# Shaping a minibinder against a YabP/YqfC sporulation protein

The target is a YabP/YqfC family sporulation protein from Bacillota, possibly a single domain of it: MAFSKELEEKLGQVVGEVTCRIEWLPNLGVIVEGGKGLYYYSPECVKVRAKGGMVVVEGEGLYVYETRTDEVVLRGRAASVRWE

The starting design is a helical minibinder of 93 residues: GEEPEQYEEAERIFDENAPEALALAEEYGISPEQAKNDFIIGAFMYGHLPREEYLEMQEEFLEEAEEEGDEEEANIVRFKMDIANRVYDILDQ

The site spans two stretches of the target. One runs from K36 through L38 to the strand tyrosines Y39, Y40 and Y41. The other runs from Y63 along a strand to the loop residue T69. The target's R49 sits near Y39. Nothing here is measured in a laboratory: structures and binding effects alike are computed. Each step makes substitutions in the binder, starting from the running best.

## Around the target's Y39 and R49

What do M57->E and Q58->W do in helix 3? Predicted affinity is about unchanged, so the starting design stays. W58 lies against the target's G37, L38, Y39 and R49, but E57 gives up methionine's contact with target T69 and brings a negative charge near target D70. These effects may cancel.

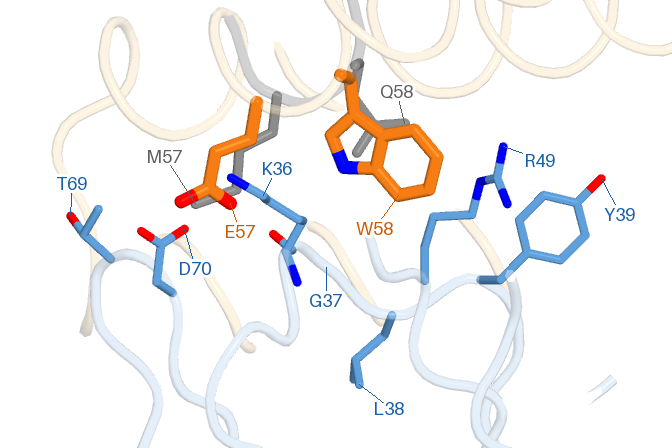
M57->E and Q58->W near target K36, Y39, R49 and D70, with old side chains gray, new ones orange and target residues blue. The close-ups each come from a single predicted structure, whose polar contacts are dashed; a bond that most other predictions lack is treated as absent in the text.

How does the design take E2->A with E73->P? The result is a predicted loss. A2 only grazes target Y63, while P73 forfeits the glutamate's hydrogen bond to target Y39 and salt bridge with R49. Proline may also disturb helix 4.

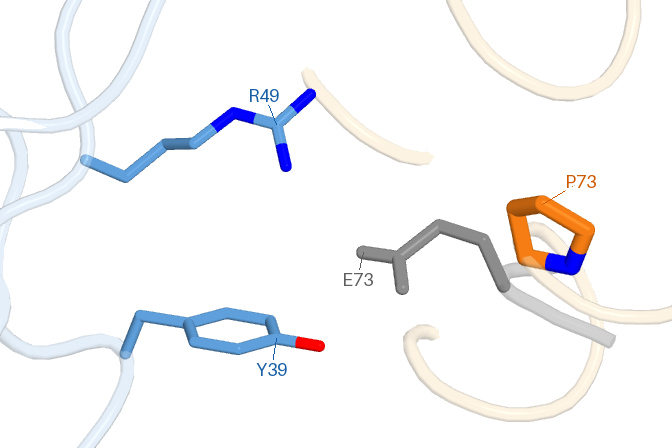
E73->P beside target Y39 and R49.

What about P4->H, D38->G and E73->R? Predicted affinity falls sharply, and the complex cannot be modelled with confidence. Arginine might repel the target's R49 and glycine might loosen helix 2, but without a reliable structure these are guesses.

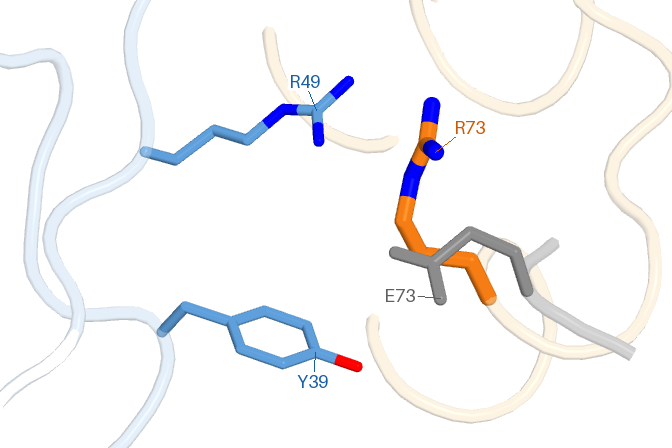
E73->R with target Y39 and R49.

## Along the target's Y63 to T69

Where do P4->D, N37->Q, E53->Q and F61->R lead? This variant is expected to be a much weaker binder. It docks differently: Q37 leaves the target's Y40 and Y41, Q53 loses the hydrogen bond to T69, and R61 pairs with target E66, close to the like charge of R68. The new contacts apparently cannot replace the old.

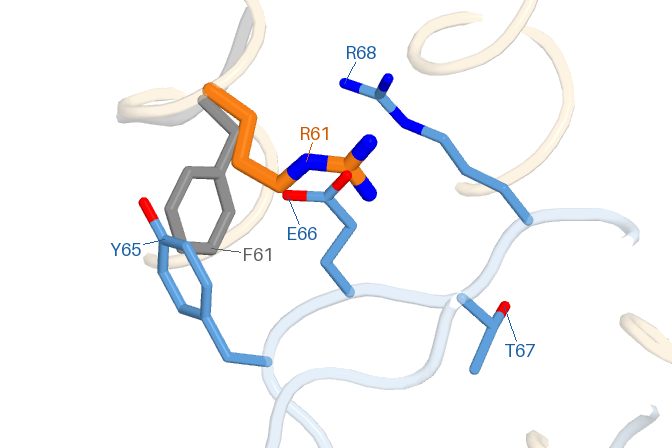
F61->R near target Y65, E66 and R68, with the old binder laid onto the new pose.

What comes of E3->A with H48->F? Predicted affinity rises, and this becomes the running best. A3 rests on target Y63, where glutamate had no steady contact. F48, at the end of helix 2, keeps histidine's contacts with target E66 and T67 and extends over V64 and Y65. Both plausibly bury more nonpolar surface, so the credit cannot be divided.

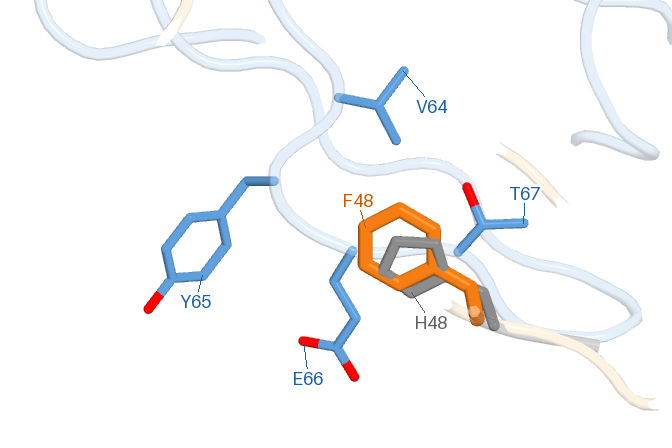
H48->F along target V64, Y65, E66 and T67.

And F44->Y, F48->V and F61->H together? They bring a large predicted loss. Y44 and H61 gain hydrogen bonds to the target's backbone, but V48 merely brushes T67, and the binder's L49, E53 and M57 lose contacts with target R68, T69 and K36. Valine is probably too short to cover the strand as phenylalanine does.

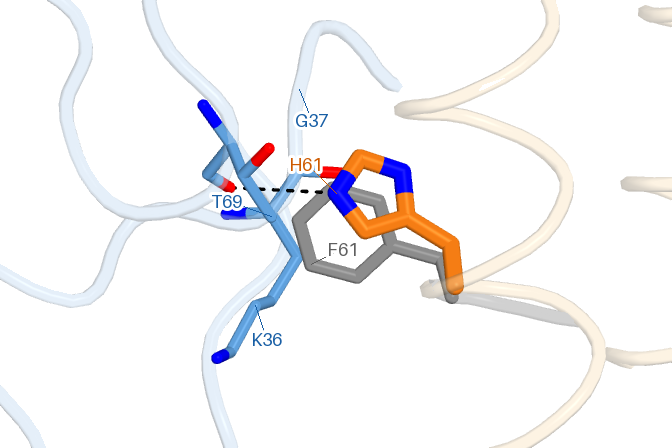
F61->H near target K36, G37 and T69, with the old binder laid onto the new pose.

## Helices 2 and 3 against the target's K36 to Y41

How do N37->M and F61->Y fare? Predicted affinity decreases steeply. M37 lies against target Y40 and Y41, but lacks the polar group with which asparagine bonds to the Y41 backbone. Y61 keeps target K36 and R49 while losing A50. The missing hydrogen bond is a plausible cost, though it is not isolated.

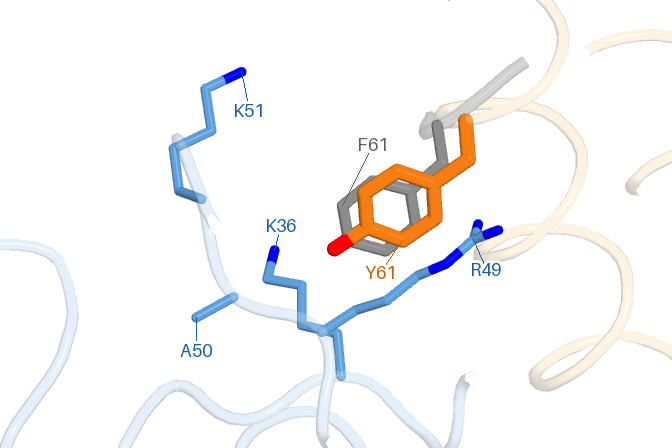
F61->Y among target K36, R49, A50 and K51.

What follows from E2->P, A43->V, M57->L and F61->H? A predicted gain, and all four are carried forward. P2 settles on target Y63, while V43 has no steady target contact. L57 retains target K36 and T69 and adds a hydrogen bond from its backbone to R49. H61 trades target K36 and A50 for Y39, still touching R49.

The salt bridge to target R49 passes from the binder's E73 to E64, and E53 loses its hydrogen bond to T69. Since H61 also appears in a much weaker prediction, its value may depend on its neighbours.

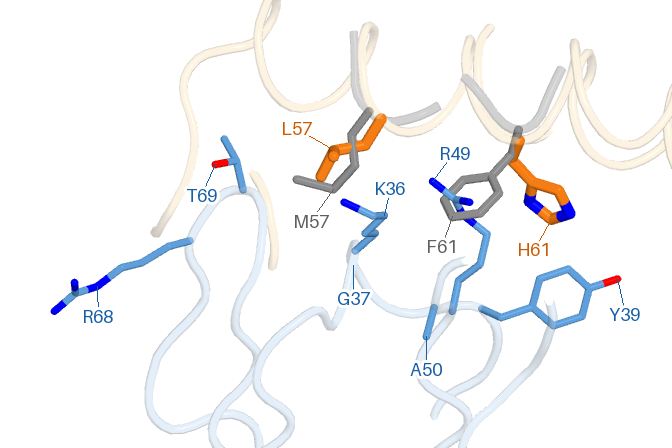
M57->L and F61->H near target K36, Y39, R49 and T69.

What happens with Y7->F, N37->K, L57->W and K80->F? The set is predicted to diminish binding greatly. No trustworthy docking emerges, so the cause is uncertain. In the running best, N37 and K80 bond to the target's backbone at Y41 and Y39, and phenylalanine at 80 has no side-chain donor to offer.

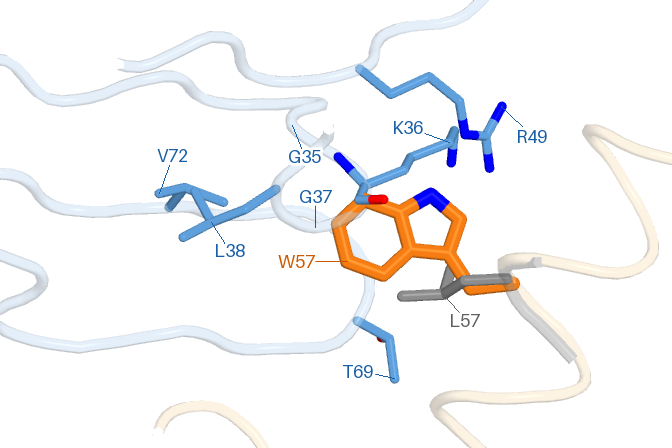
L57->W near target K36, L38, R49 and T69, with the variant laid onto the earlier design's pose.

What is the effect of E26->A, F44->V and I76->L? They are predicted to boost binding, making a new running best. A26 has no steady target contact, and L76, like the isoleucine before it, only skims target Y39. V44 keeps target Y41 and adds V64. The binder's Q6 now hydrogen-bonds to Y41, I40 leans on that same tyrosine, and Y7 reaches target S42. Perhaps the smaller residue at 44 lets helices 1 and 2 settle closer.

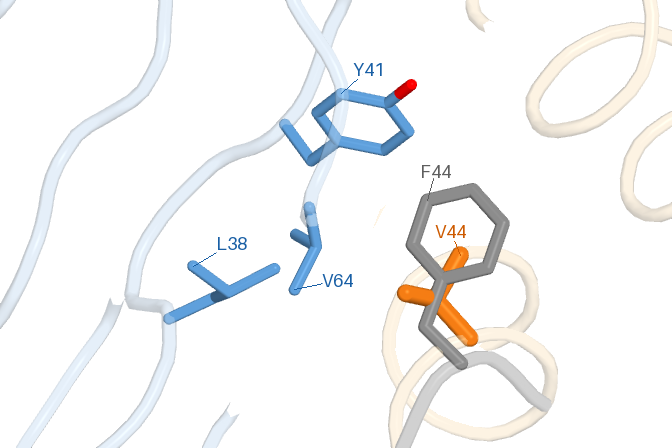
F44->V among target L38, Y41 and V64.

How about D38->E, M45->P, E53->K and E64->H? Predicted affinity falls a long way. P45 loses methionine's contact with target L38 and scarcely reaches T67, and it may bend helix 2. K53 pulls back from target T69, and E38 has no steady partner. H64 drops the salt bridge to target R49, although the binder's E73 takes it up.

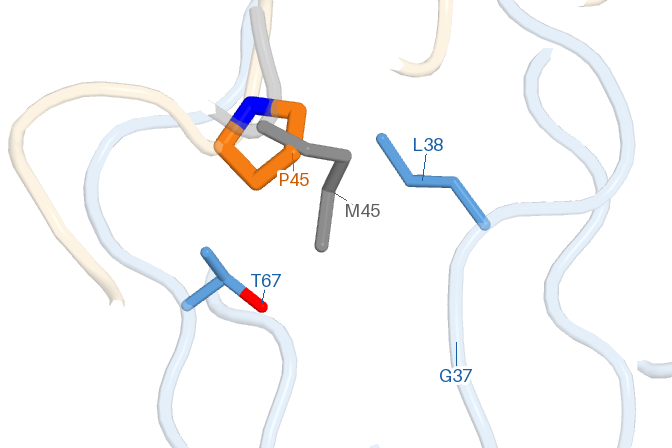
M45->P beside target G37, L38 and T67.

What does pairing N37->T with E73->R give? A much weaker binder is expected. T37 keeps target Y40 but loses the Y41 backbone bond. R73 gives up target Y39 and puts a positive charge near R49, and the binder's L57 and H61 lose contacts there too. The likely repulsion echoes the earlier variant with R73.

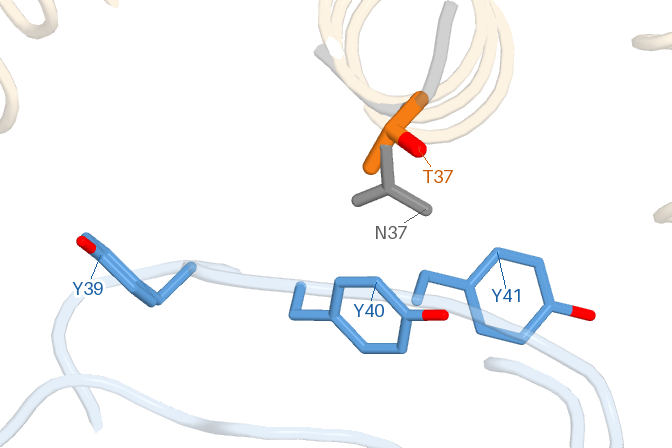
N37->T beside target Y39, Y40 and Y41.

Where do N37->Q, I41->F and Y54->W leave the design? With a large predicted loss. Q37 hydrogen-bonds to target Y40 instead of the Y41 backbone, and W54 hardly reaches L38. F41 spreads across target L38 to Y41, yet the binder's I40, E53 and L57 lose contacts. The added bulk may prop the surfaces apart.

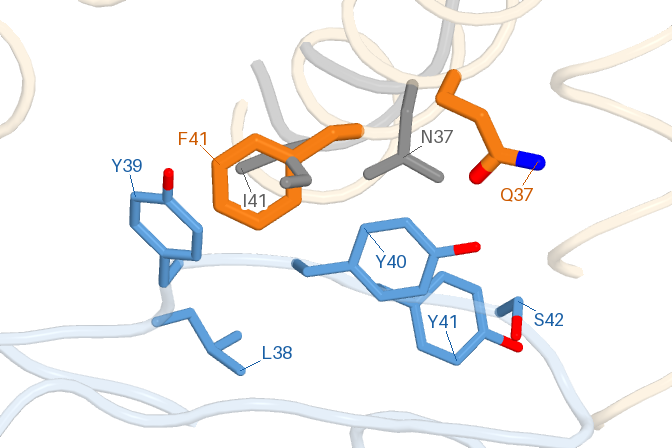
I41->F and N37->Q against target L38, Y39, Y40 and Y41.

## The target's tyrosines and their neighbours

What do Q6->G, Y7->K, D38->E and E53->F bring? Predicted affinity decreases heavily, and no dependable complex is obtained. In the running best, Q6 hydrogen-bonds to target Y41 and the V64 backbone, while Y7 covers Y41, S42 and P43. Removing both plausibly unseats helix 1.

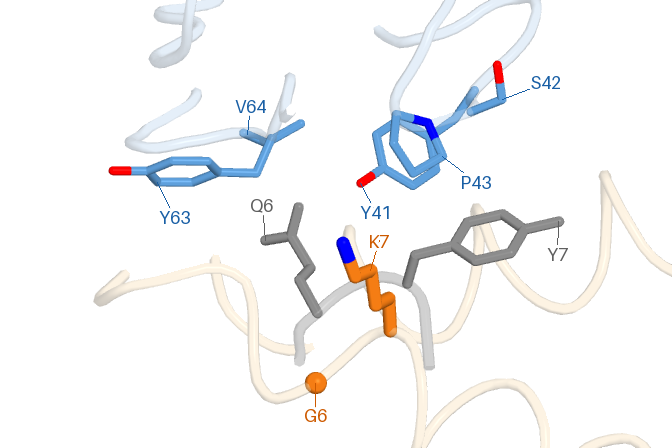
Y7->K and Q6->G near target Y41, S42, P43 and V64.

How does N37->S behave alongside E64->R? The pair is predicted to diminish binding. S37 keeps a hydrogen bond to the target's Y41 backbone, but the binder sits differently, with R64 pairing with target D70 in place of the glutamate's bridge to R49. Keeping that backbone bond is evidently not enough.

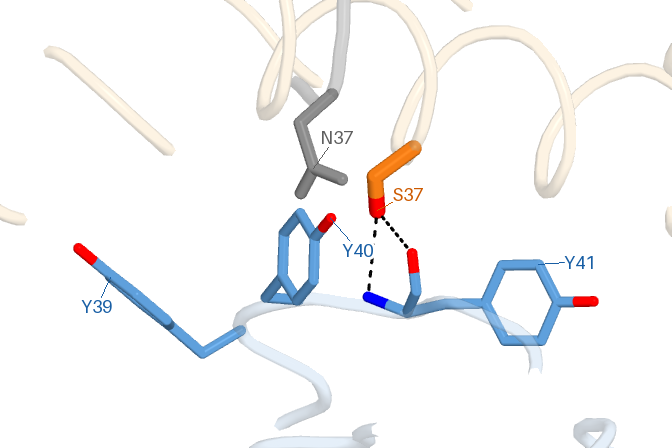
N37->S with target Y39, Y40 and Y41.

What of P2->E, I41->Q, F48->H and H61->R? Predicted affinity falls. Q41 adds a hydrogen bond to the target's Y39 backbone, but E2 nearly lets go of Y63, H48 loses Y65, and R61 sets its charge beside target R49. Thinner packing and repulsion may outweigh the new bond.

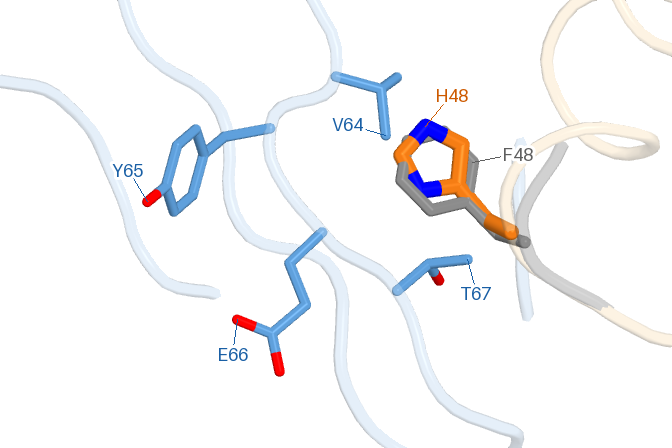
F48->H along target V64, Y65, E66 and T67.

And P2->Q, I41->F, L57->F and E64->L? The predicted loss is large. Q2 and the binder's A3 leave target Y63, though P4 moves in. F57 shifts from target K36 and T69 to G37 and L38, and neither it nor L64 holds the earlier bonds to R49. F41 again touches more of the target, with no overall benefit.

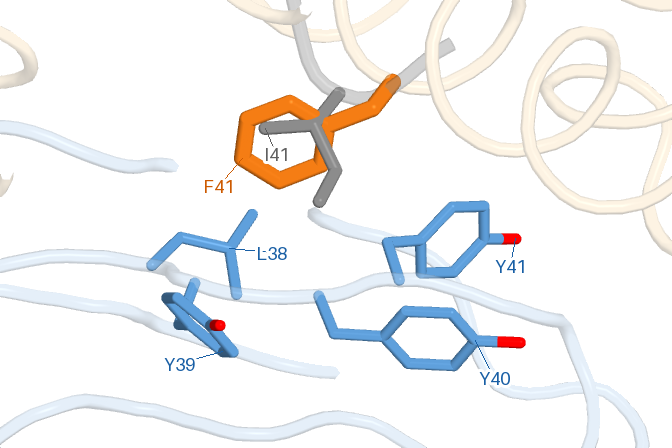
I41->F against target L38, Y39, Y40 and Y41.

## What this target asks of a binder

The best design overall carries E2->P, E3->A, E26->A, A43->V, F44->V, H48->F, M57->L, F61->H and I76->L. It is expected to be a much stronger binder than the start, and its interface is modelled with confidence.

Its sequence is: GPAPEQYEEAERIFDENAPEALALAAEYGISPEQAKNDFIIGVVMYGFLPREEYLELQEEHLEEAEEEGDEEEANLVRFKMDIANRVYDILDQ

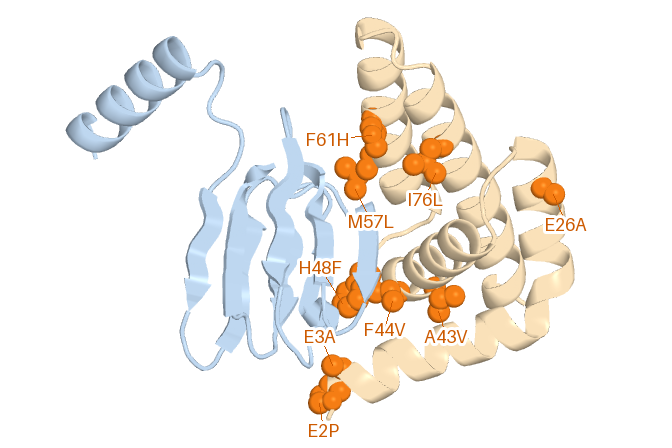
The final complex, with the target pale blue, the binder pale orange and side chains that differ from the start as orange spheres.

Substitutions always come in groups here, so the lesson for any single position is an inference. The predictions favor small nonpolar residues at binder positions 2 and 3 against target Y63, with Q6 and Y7 around target Y41. In helix 2 they favor aliphatic side chains at 41, 44 and 45 over the target's L38, Y40, Y41 and V64, and phenylalanine at 48 along V64 to T67.

They also favor the binder's N37 and K80 bonding to the target's backbone, since every variant that replaces N37 is predicted to bind more weakly. Around the target's K36, Y39 and R49, they favor L57 and H61, with glutamates at 60 and 64 for salt bridges and at 73 for a hydrogen bond.

The predictions argue against arginine at binder positions 61, 64 or 73, proline at 45 or 73, and large aromatic rings at 41 or 57, even where a bigger side chain touches more of the target.